A two-helix minibinder on a STAS domain, one substitution at a time

The surface in play belongs to a STAS domain-containing protein from unclassified Streptomyces. Its centre is a target helix that begins near Cys80 and Leu83, passes the charged pair Arg84 and Glu88, and ends in the greasy residues Phe91 and Leu94. Beside it lies a second patch, from Leu115 to Met121, rich in threonine. A 64-residue binder covers both: its helix 1 lies mainly along the first patch, while helix 2 reaches from Phe91 and Leu94 across to the second.

Target sequence: MASPSSSYGDQAPDRHGSGPACDSRLAVTVTTGESGRSRVVVVGEIDLEEAPAFRVALDSALGAATGLDLDLTRVSFCDCSCLRVLMEIHFAALASGRTVAVSAASRCVWRLLDLTGTGEMLTAAGSGPLAGAGEGGL

Starting binder: RRRRRAMSLEEQLRDLYEWAVSREPRIRPAAPTGQPPPEIREILRVLRRIKRVIIRELAAAAAQ

Structure prediction before any mutation:
Amino acid sequence: MASPSSSYGDQAPDRHGSGPACDSRLAVTVTTGESGRSRVVVVGEIDLEEAPAFRVALDSALGAATGLDLDLTRVSFCDCSCLRVLMEIHFAALASGRTVAVSAASRCVWRLLDLTGTGEMLTAAGSGPLAGAGEGGL
Amino acid sequence: RRRRRAMSLEEQLRDLYEWAVSREPRIRPAAPTGQPPPEIREILRVLRRIKRVIIRELAAAAAQ
């Protein structure tokens, strides 16, 4: 166990947390649009602890829709565990003839996508030539 | 505002690289005699790209 939850100094007052409210650091809201695509709004932080819940939420939303448009503008922290979930969801959509696109993203999300070279794939609405909105590339 | 253990960018990239390496063999057909399906080819292409980009970024970070 190498990651104590209160690991650092006492520089700032801790929040007055008395319970395990860790799952409240991530909120995912799914709204199905008239096109059959669902809009997925993600709020909060996604790290190794939150990634499984994020994945479950995205898997569920994808199964209920023809595609997903992910609004990640309110994601305040993400790391590569978040990116891994995004990649897995994209792969699942490809395998099922659906589409997943990141329609908007916060700076921290964009930085990670750009650094890893995954931004073009993840933001190419529909990710394929059959997206109906235009080209699958630039 | 307290965080649980945060991984450095370098640790995160290394973890993603290991994921991509481990993921790639599990999506290949066991004994393909021709081209994989288009969906699989795209997944493999992306995994290889991620690995290449990560190695480049880790090398750049090490040179600093």

Every structure and outcome here is computed, and no experiment has yet checked any of them. Each mutant is compared with the baseline, meaning the best design so far, and replaces it only if it is predicted to be better.

In helix 1 of the binder, Leu16 packs against target Cys80 and Leu83, and Trp19 lies over Arg84, Met87, Glu88 and Phe91, with a hydrogen bond to Glu88. In helix 2, Glu57 touches Leu115. Do the substitutions leucine 16 to alanine, tryptophan 19 to lysine and glutamate 57 to isoleucine, made together, tend to improve or spoil binding?

Prediction: they tend to spoil it, and the baseline stays. The model no longer settles on a dependable docking. Losing two bulky nonpolar side chains from helix 1 is a plausible cause, but the three changes can't be separated.

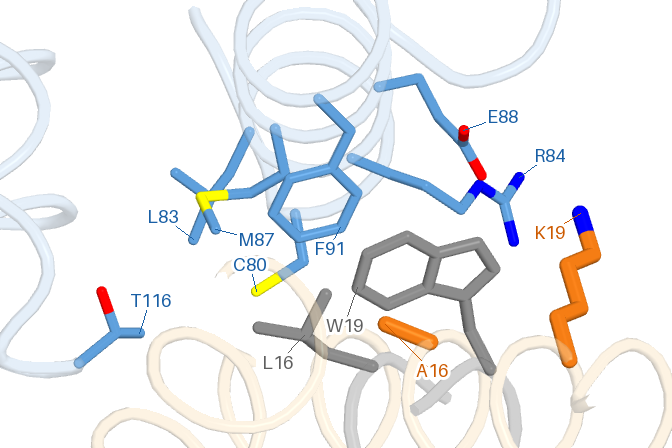
Close-up of tryptophan 19 to lysine and leucine 16 to alanine, laid onto the earlier design's pose, with old side chains gray, new ones orange and target residues, including Cys80, Leu83, Arg84 and Phe91, blue. In every panel, a dashed line is a polar contact in that particular model; the text follows the consensus of the predictions, so the two can differ.

Ile50, in helix 2, packs against target Met87 and Thr118. Hypothetically, would isoleucine 50 to methionine make this binder worse at binding the target or better?

Prediction: better, so the mutant becomes the baseline. Met50 now rests on Thr116 and Thr118, though Glu57 loses Leu115. Methionine is long and flexible yet still nonpolar, which may suit this patch.

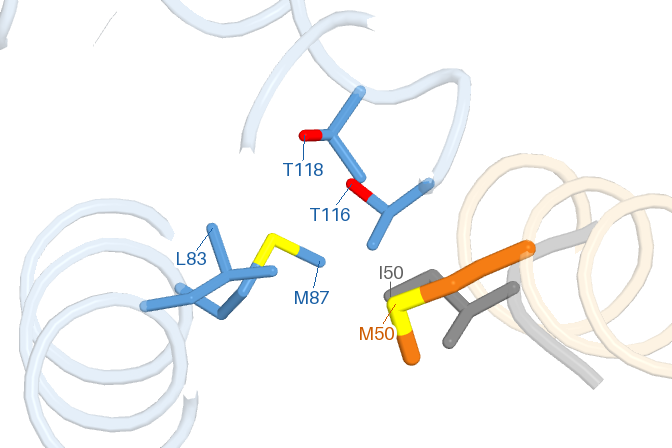
Close-up of isoleucine 50 to methionine, near target Leu83, Met87, Thr116 and Thr118.

One turn further along helix 2, Val53 packs on target Thr116. Is valine 53 to arginine a neutral change as far as binding goes?

Prediction: no, it's beneficial, and the mutant is carried forward. The Arg53 side chain hydrogen-bonds to the backbone of Asp114 and also covers Thr116 and Gly117. Arginine's reach and polarity probably help here. Elsewhere, Ile27 gains Phe91 and Glu57 regains Leu115, while Leu16 gives up a contact with Thr116.

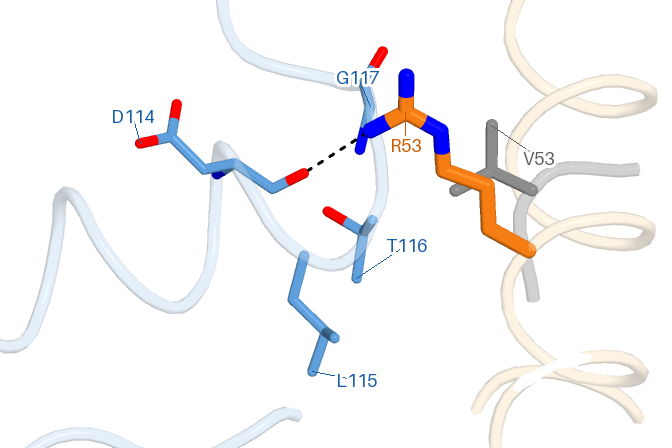
Close-up of valine 53 to arginine, with target Asp114, Leu115, Thr116 and Gly117.

Now three substitutions at once: glutamine 12 to serine, glutamate 42 to valine and arginine 53 to glutamate. Gln12, in helix 1, packs on target Asp79 and Cys80 and hydrogen-bonds through its side chain to the Cys80 backbone. Glu42 only grazes Met121, and Arg53 has the contacts just described. Describe the binding consequence.

Prediction: decline, and a large one. The baseline stays, as the mutant has no reliable predicted docking. Serine is shorter than glutamine and glutamate reverses arginine's charge, so either could contribute; the trial can't say which matters.

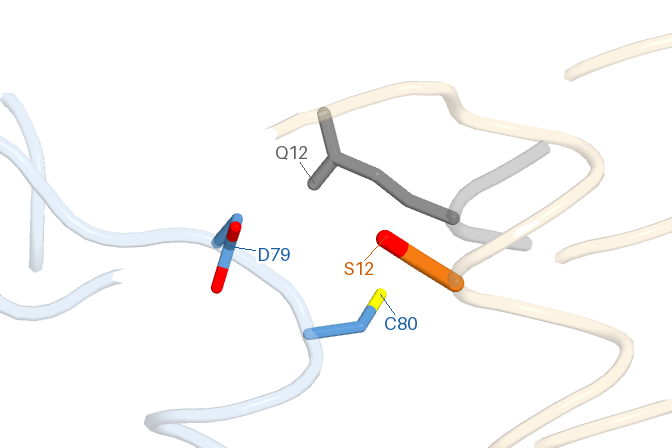
Close-up of glutamine 12 to serine, beside target Asp79 and Cys80.

Arg3 sits in the binder's leading loop and, in the current baseline, has no lasting contact with the target. What's the binding outcome of arginine 3 to leucine?

Prediction: no meaningful shift, so the baseline is kept. Leu3 finds no steady partner either, which fits a position outside the working interface.

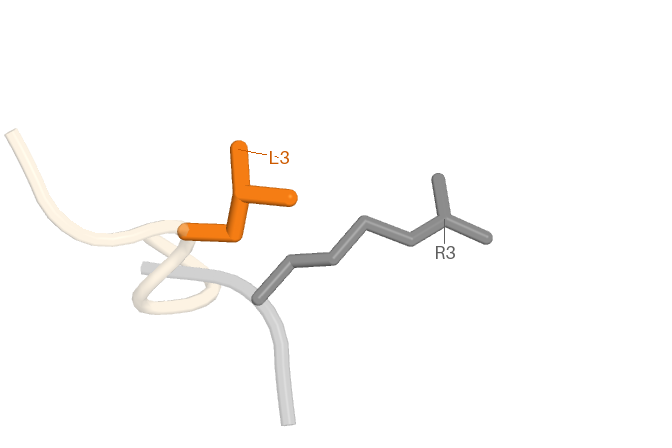
Close-up of arginine 3 to leucine, with no target residue near enough to be drawn.

Its neighbour Arg4 forms salt bridges with target Glu45 and Asp47, but also sits near the like-charged Arg25. Could arginine 4 to lysine cost the binder some of its grip on the target?

Prediction: no, the grip stays about as before, and the baseline is unchanged. Lys4 merely brushes Leu48 and Glu49. The old salt bridges seem to add little overall, perhaps because Arg25 offsets them.

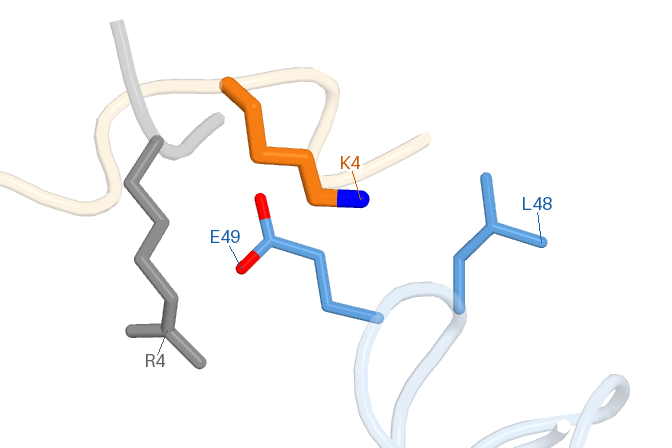
Close-up of arginine 4 to lysine, with the old binder laid onto the new pose, near target Leu48 and Glu49.

Back in helix 2, Met50 packs on target Thr116 and Thr118. Does methionine 50 to serine tend to improve binding or spoil it?

Prediction: it tends to spoil it, by a large margin, and the baseline holds. The confident docking is gone. Serine is small and polar, so it probably can't replace methionine's nonpolar bulk.

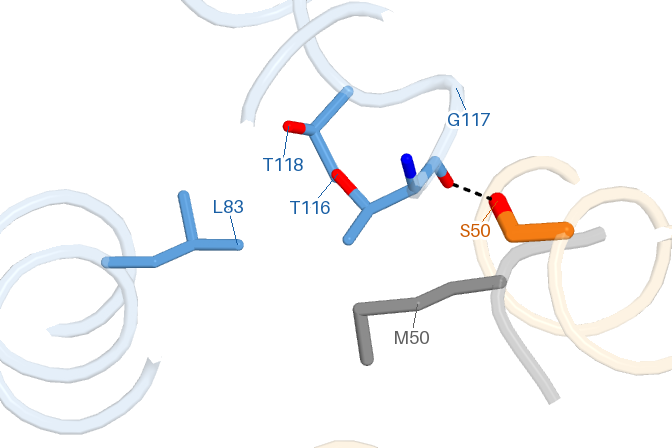
Close-up of methionine 50 to serine, with target Leu83, Thr116, Gly117 and Thr118.

Leu13, in helix 1, makes only light contact with target Cys80 and Leu115. Hypothetically, would leucine 13 to alanine make the binder worse at binding or better?

Prediction: far worse, so the baseline remains. The model loses its trusted pose. Such slight contacts don't explain so large a drop on their own; the lost nonpolar bulk may matter in other ways.

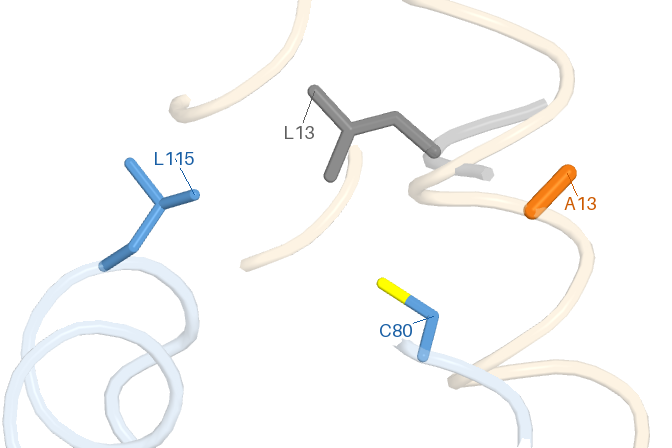
Close-up of leucine 13 to alanine, laid onto the earlier design's pose, near target Cys80 and Leu115.

Gln12 returns, this time alone, still packed on Asp79 and Cys80 with its side-chain hydrogen bond to the Cys80 backbone. Is glutamine 12 to arginine a neutral change?

Prediction: no, it's detrimental, strongly so, and the baseline stays. No firm docking survives, even though Asp79 carries the opposite charge. Arginine's greater size may be hard to fit where glutamine sat.

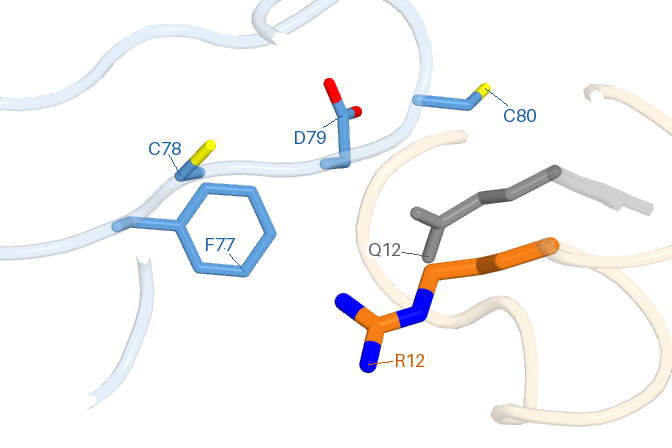
Close-up of glutamine 12 to arginine, with target Phe77, Cys78, Asp79 and Cys80.

Trp19 covers target Arg84, Met87, Glu88 and Phe91 and hydrogen-bonds to Glu88. Describe the binding consequence of the tryptophan 19 to histidine mutant.

Prediction: decline, again a large one, leaving the baseline in place. The interface is no longer confidently placed. Histidine is aromatic too, but smaller and more polar, so it likely covers less of this broad surface.

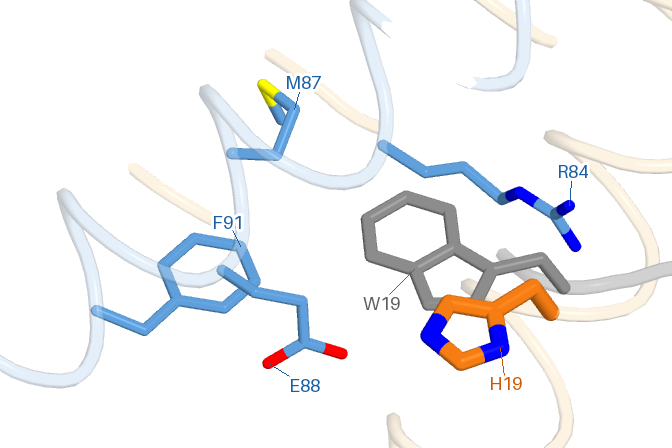
Close-up of tryptophan 19 to histidine, laid onto the earlier design's pose, with target Arg84, Met87, Glu88 and Phe91.

One turn on in helix 1, Arg23 packs on target Glu88 and Phe91 and forms a salt bridge with Glu88. What's the binding outcome of arginine 23 to glycine?

Prediction: a reduction, so the baseline is retained. Gly23 has no steady contact, and the binder's Arg2 moves close to the like-charged Arg25. Loss of the charge pairing with Glu88 is the likely reason.

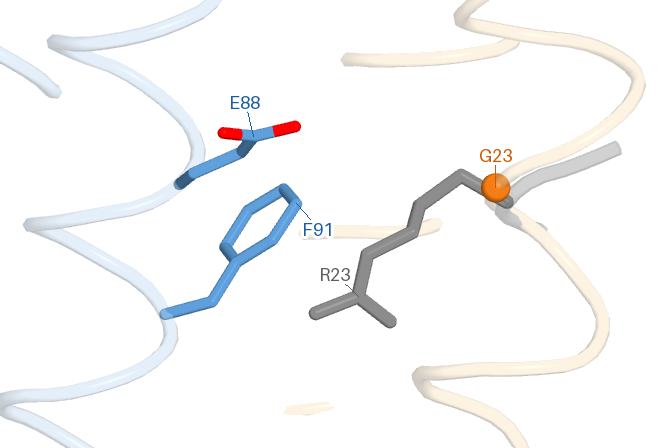
Close-up of arginine 23 to glycine, beside target Glu88 and Phe91.

Leu16, in helix 1, packs on target Cys80 and Arg84. Could leucine 16 to phenylalanine cost the binder some of its grip?

Prediction: yes, the grip loosens greatly, and the baseline stands. Yet Phe16 touches more of the target: Cys80, Leu83, Arg84, Met87 and Thr116. Ile43 and Ile54 gain contacts too. The contact list doesn't explain this result; crowding by the larger ring is only a possibility.

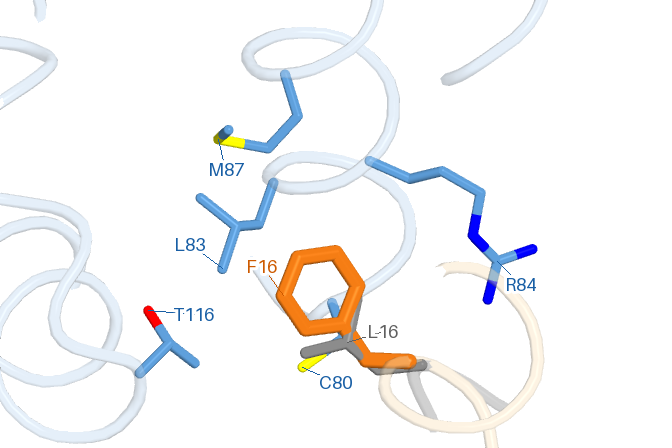
Close-up of leucine 16 to phenylalanine, with target Cys80, Leu83, Arg84, Met87 and Thr116.

Arg4 again, with its salt bridges to Glu45 and Asp47 and its awkward neighbour Arg25. Does arginine 4 to leucine tend to improve or spoil binding?

Prediction: it seems to do neither, and the baseline is kept. Leu4 packs on Leu48 instead, while Arg5 gains Phe77 and Asp15 a salt bridge with Arg84. These nonpolar and charged gains may roughly balance what is lost.

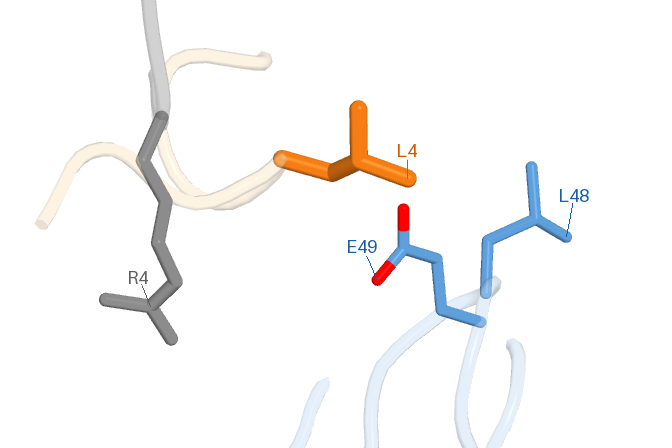
Close-up of arginine 4 to leucine, with the old binder laid onto the new pose, near target Leu48 and Glu49.

Arg2, near the start of the loop, forms a salt bridge with target Glu49. Hypothetically, would arginine 2 to aspartate make the binder worse or better?

Prediction: neither better nor worse, so the baseline stays. Asp2 has no steady contact. Even reversing the charge changes little, which suggests that the original salt bridge contributes little.

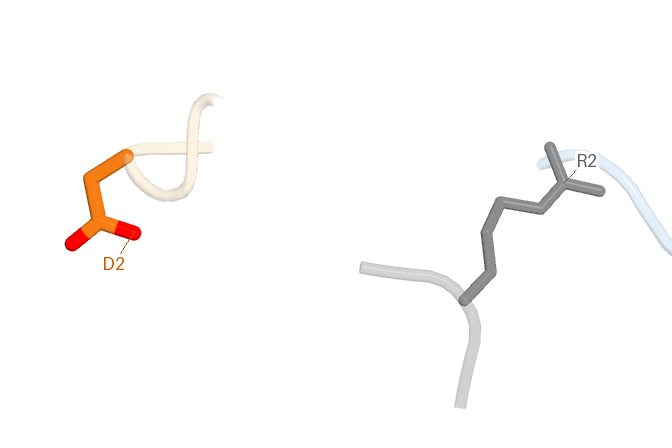
Close-up of arginine 2 to aspartate, with the old binder laid onto the new pose and no target residue near enough to be drawn.

Pro38, near the start of helix 2, has no steady contact with the target. Is proline 38 to asparagine a neutral change as far as binding goes?

Prediction: no, it's detrimental, by a wide margin, and the baseline remains. The docking becomes unreliable. Target contacts can't account for this; proline's rigidity may help hold the binder's own shape.

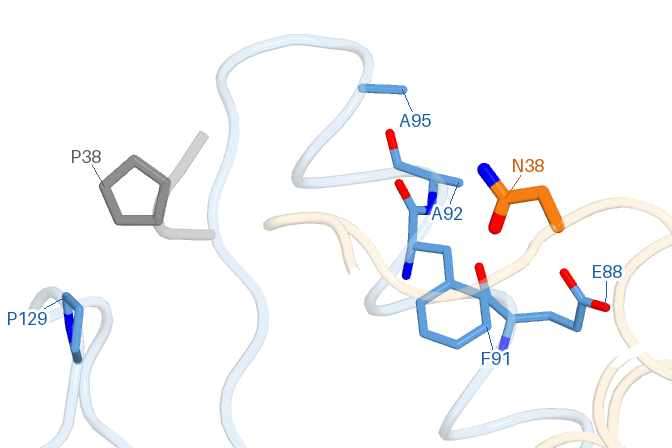
Close-up of proline 38 to asparagine, laid onto the earlier design's pose, near target Glu88, Phe91, Ala92, Ala95 and Pro129.

Another trio: alanine 6 to glycine in the loop, aspartate 15 to tyrosine in helix 1 and alanine 61 to leucine in helix 2. Asp15 just grazes target Arg84; the other two touch nothing steadily. Describe the binding consequence.

Prediction: improvement, a large one, and this mutant becomes the baseline. Tyr15 packs on Leu48, Cys80, Ser81 and Arg84 and hydrogen-bonds to Arg84, while Met7 gains Leu48. Tyrosine's large, partly polar ring is a likely contributor, but the trio wasn't split, so the credit remains shared.

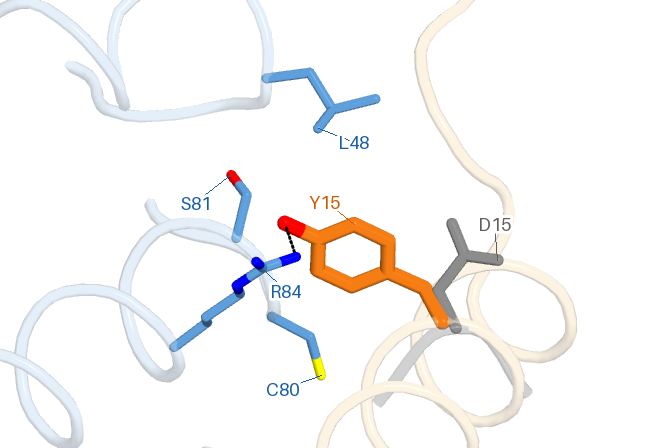
Close-up of aspartate 15 to tyrosine, with target Leu48, Cys80, Ser81 and Arg84.

Leu47, in helix 2, packs on target Phe91. What's the binding outcome of leucine 47 to lysine?

Prediction: a reduction, and a large one; the baseline holds. Lys47 still touches Phe91, but the pose shifts and Arg23 loses both Glu88 and Phe91. A charged side chain is probably a poor partner for this greasy spot.

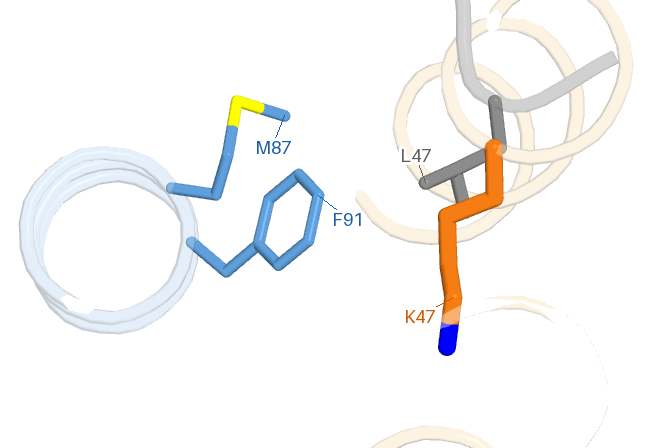
Close-up of leucine 47 to lysine, with target Met87 and Phe91.

Glu39, at the start of helix 2, packs on target Leu94. Could glutamate 39 to valine cost the binder some of its grip?

Prediction: yes, the grip loosens, and the baseline is unchanged. Val39 keeps Leu94 and Arg4 gains a salt bridge with target Glu50, but Arg23 again loses Glu88 and Phe91. Why a change at position 39 should disturb Arg23 isn't clear from the contacts.

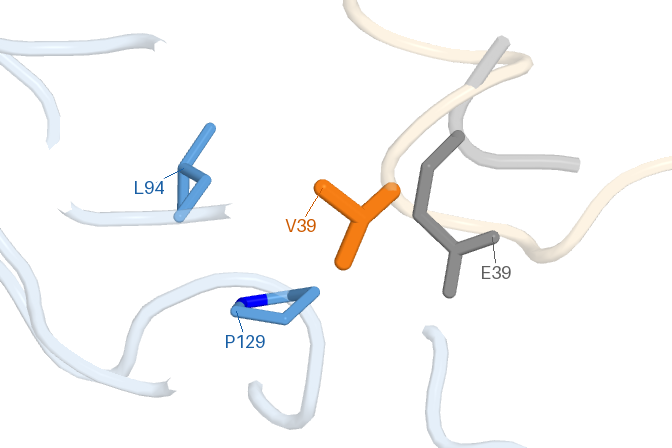
Close-up of glutamate 39 to valine, near target Leu94 and Pro129.

Last, arginine 3 to leucine, valine 21 to threonine and arginine 49 to alanine together. Arg3 and Val21 have no steady target contact; Arg49, in helix 2, packs on Gly117 and hydrogen-bonds through its side chain to that residue's backbone. Do these substitutions tend to improve or spoil binding?

Prediction: they tend to spoil it, badly, so the baseline stays. Ala49 touches nothing, the pose shifts, Met7 loses Leu48, and Tyr15 loses Leu48 and Ser81. Alanine can't supply arginine's hydrogen bond, a likely factor, though the trio isn't separated.

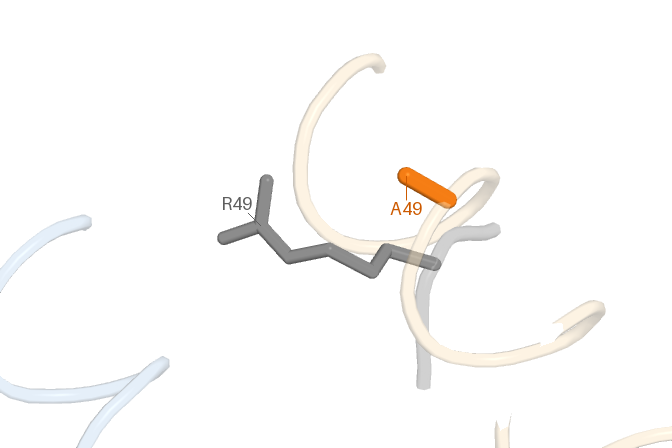
Close-up of arginine 49 to alanine, with the old binder laid onto the new pose and no target residue near enough to be drawn.

The overall best is therefore the mutant carrying glycine 6, tyrosine 15, methionine 50, arginine 53 and leucine 61, predicted to be far better than the start.

Final binder: RRRRRGMSLEEQLRYLYEWAVSREPRIRPAAPTGQPPPEIREILRVLRRMKRRIIRELAALAAQ

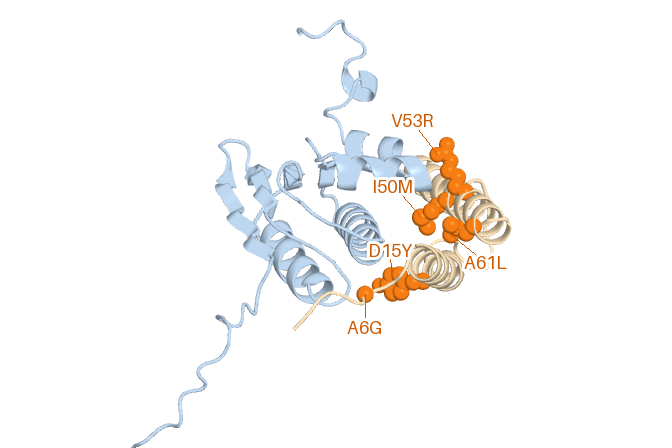
The whole final complex, target pale blue and binder pale orange, with the side chains that differ from the start shown as orange spheres.

What does this target want from a binder? On helix 1, the predictions favor a broad tryptophan at 19 over Arg84 to Phe91, a positive arginine at 23 to pair with Glu88, glutamine at 12 for the Cys80 backbone, and leucine at 13 and 16. Tyrosine at 15 looks promising, though it was tried only in company. On helix 2, they favor nonpolar leucine at 47 against Phe91, flexible methionine at 50 against the threonines, and arginine at 53 reaching the Asp114 backbone. Glutamate at 39 is better kept than swapped for valine, and arginine at 49 probably matters, but was never tested alone. Pro38 deserves protection despite touching nothing. The predictions advise against small or polar replacements at 19 and 50, a charge at 47, and extra bulk at 12 or 16, even where it adds contacts. The loop arginines at 2, 3 and 4 tolerate the single changes tried, so they are weak places to look for gains.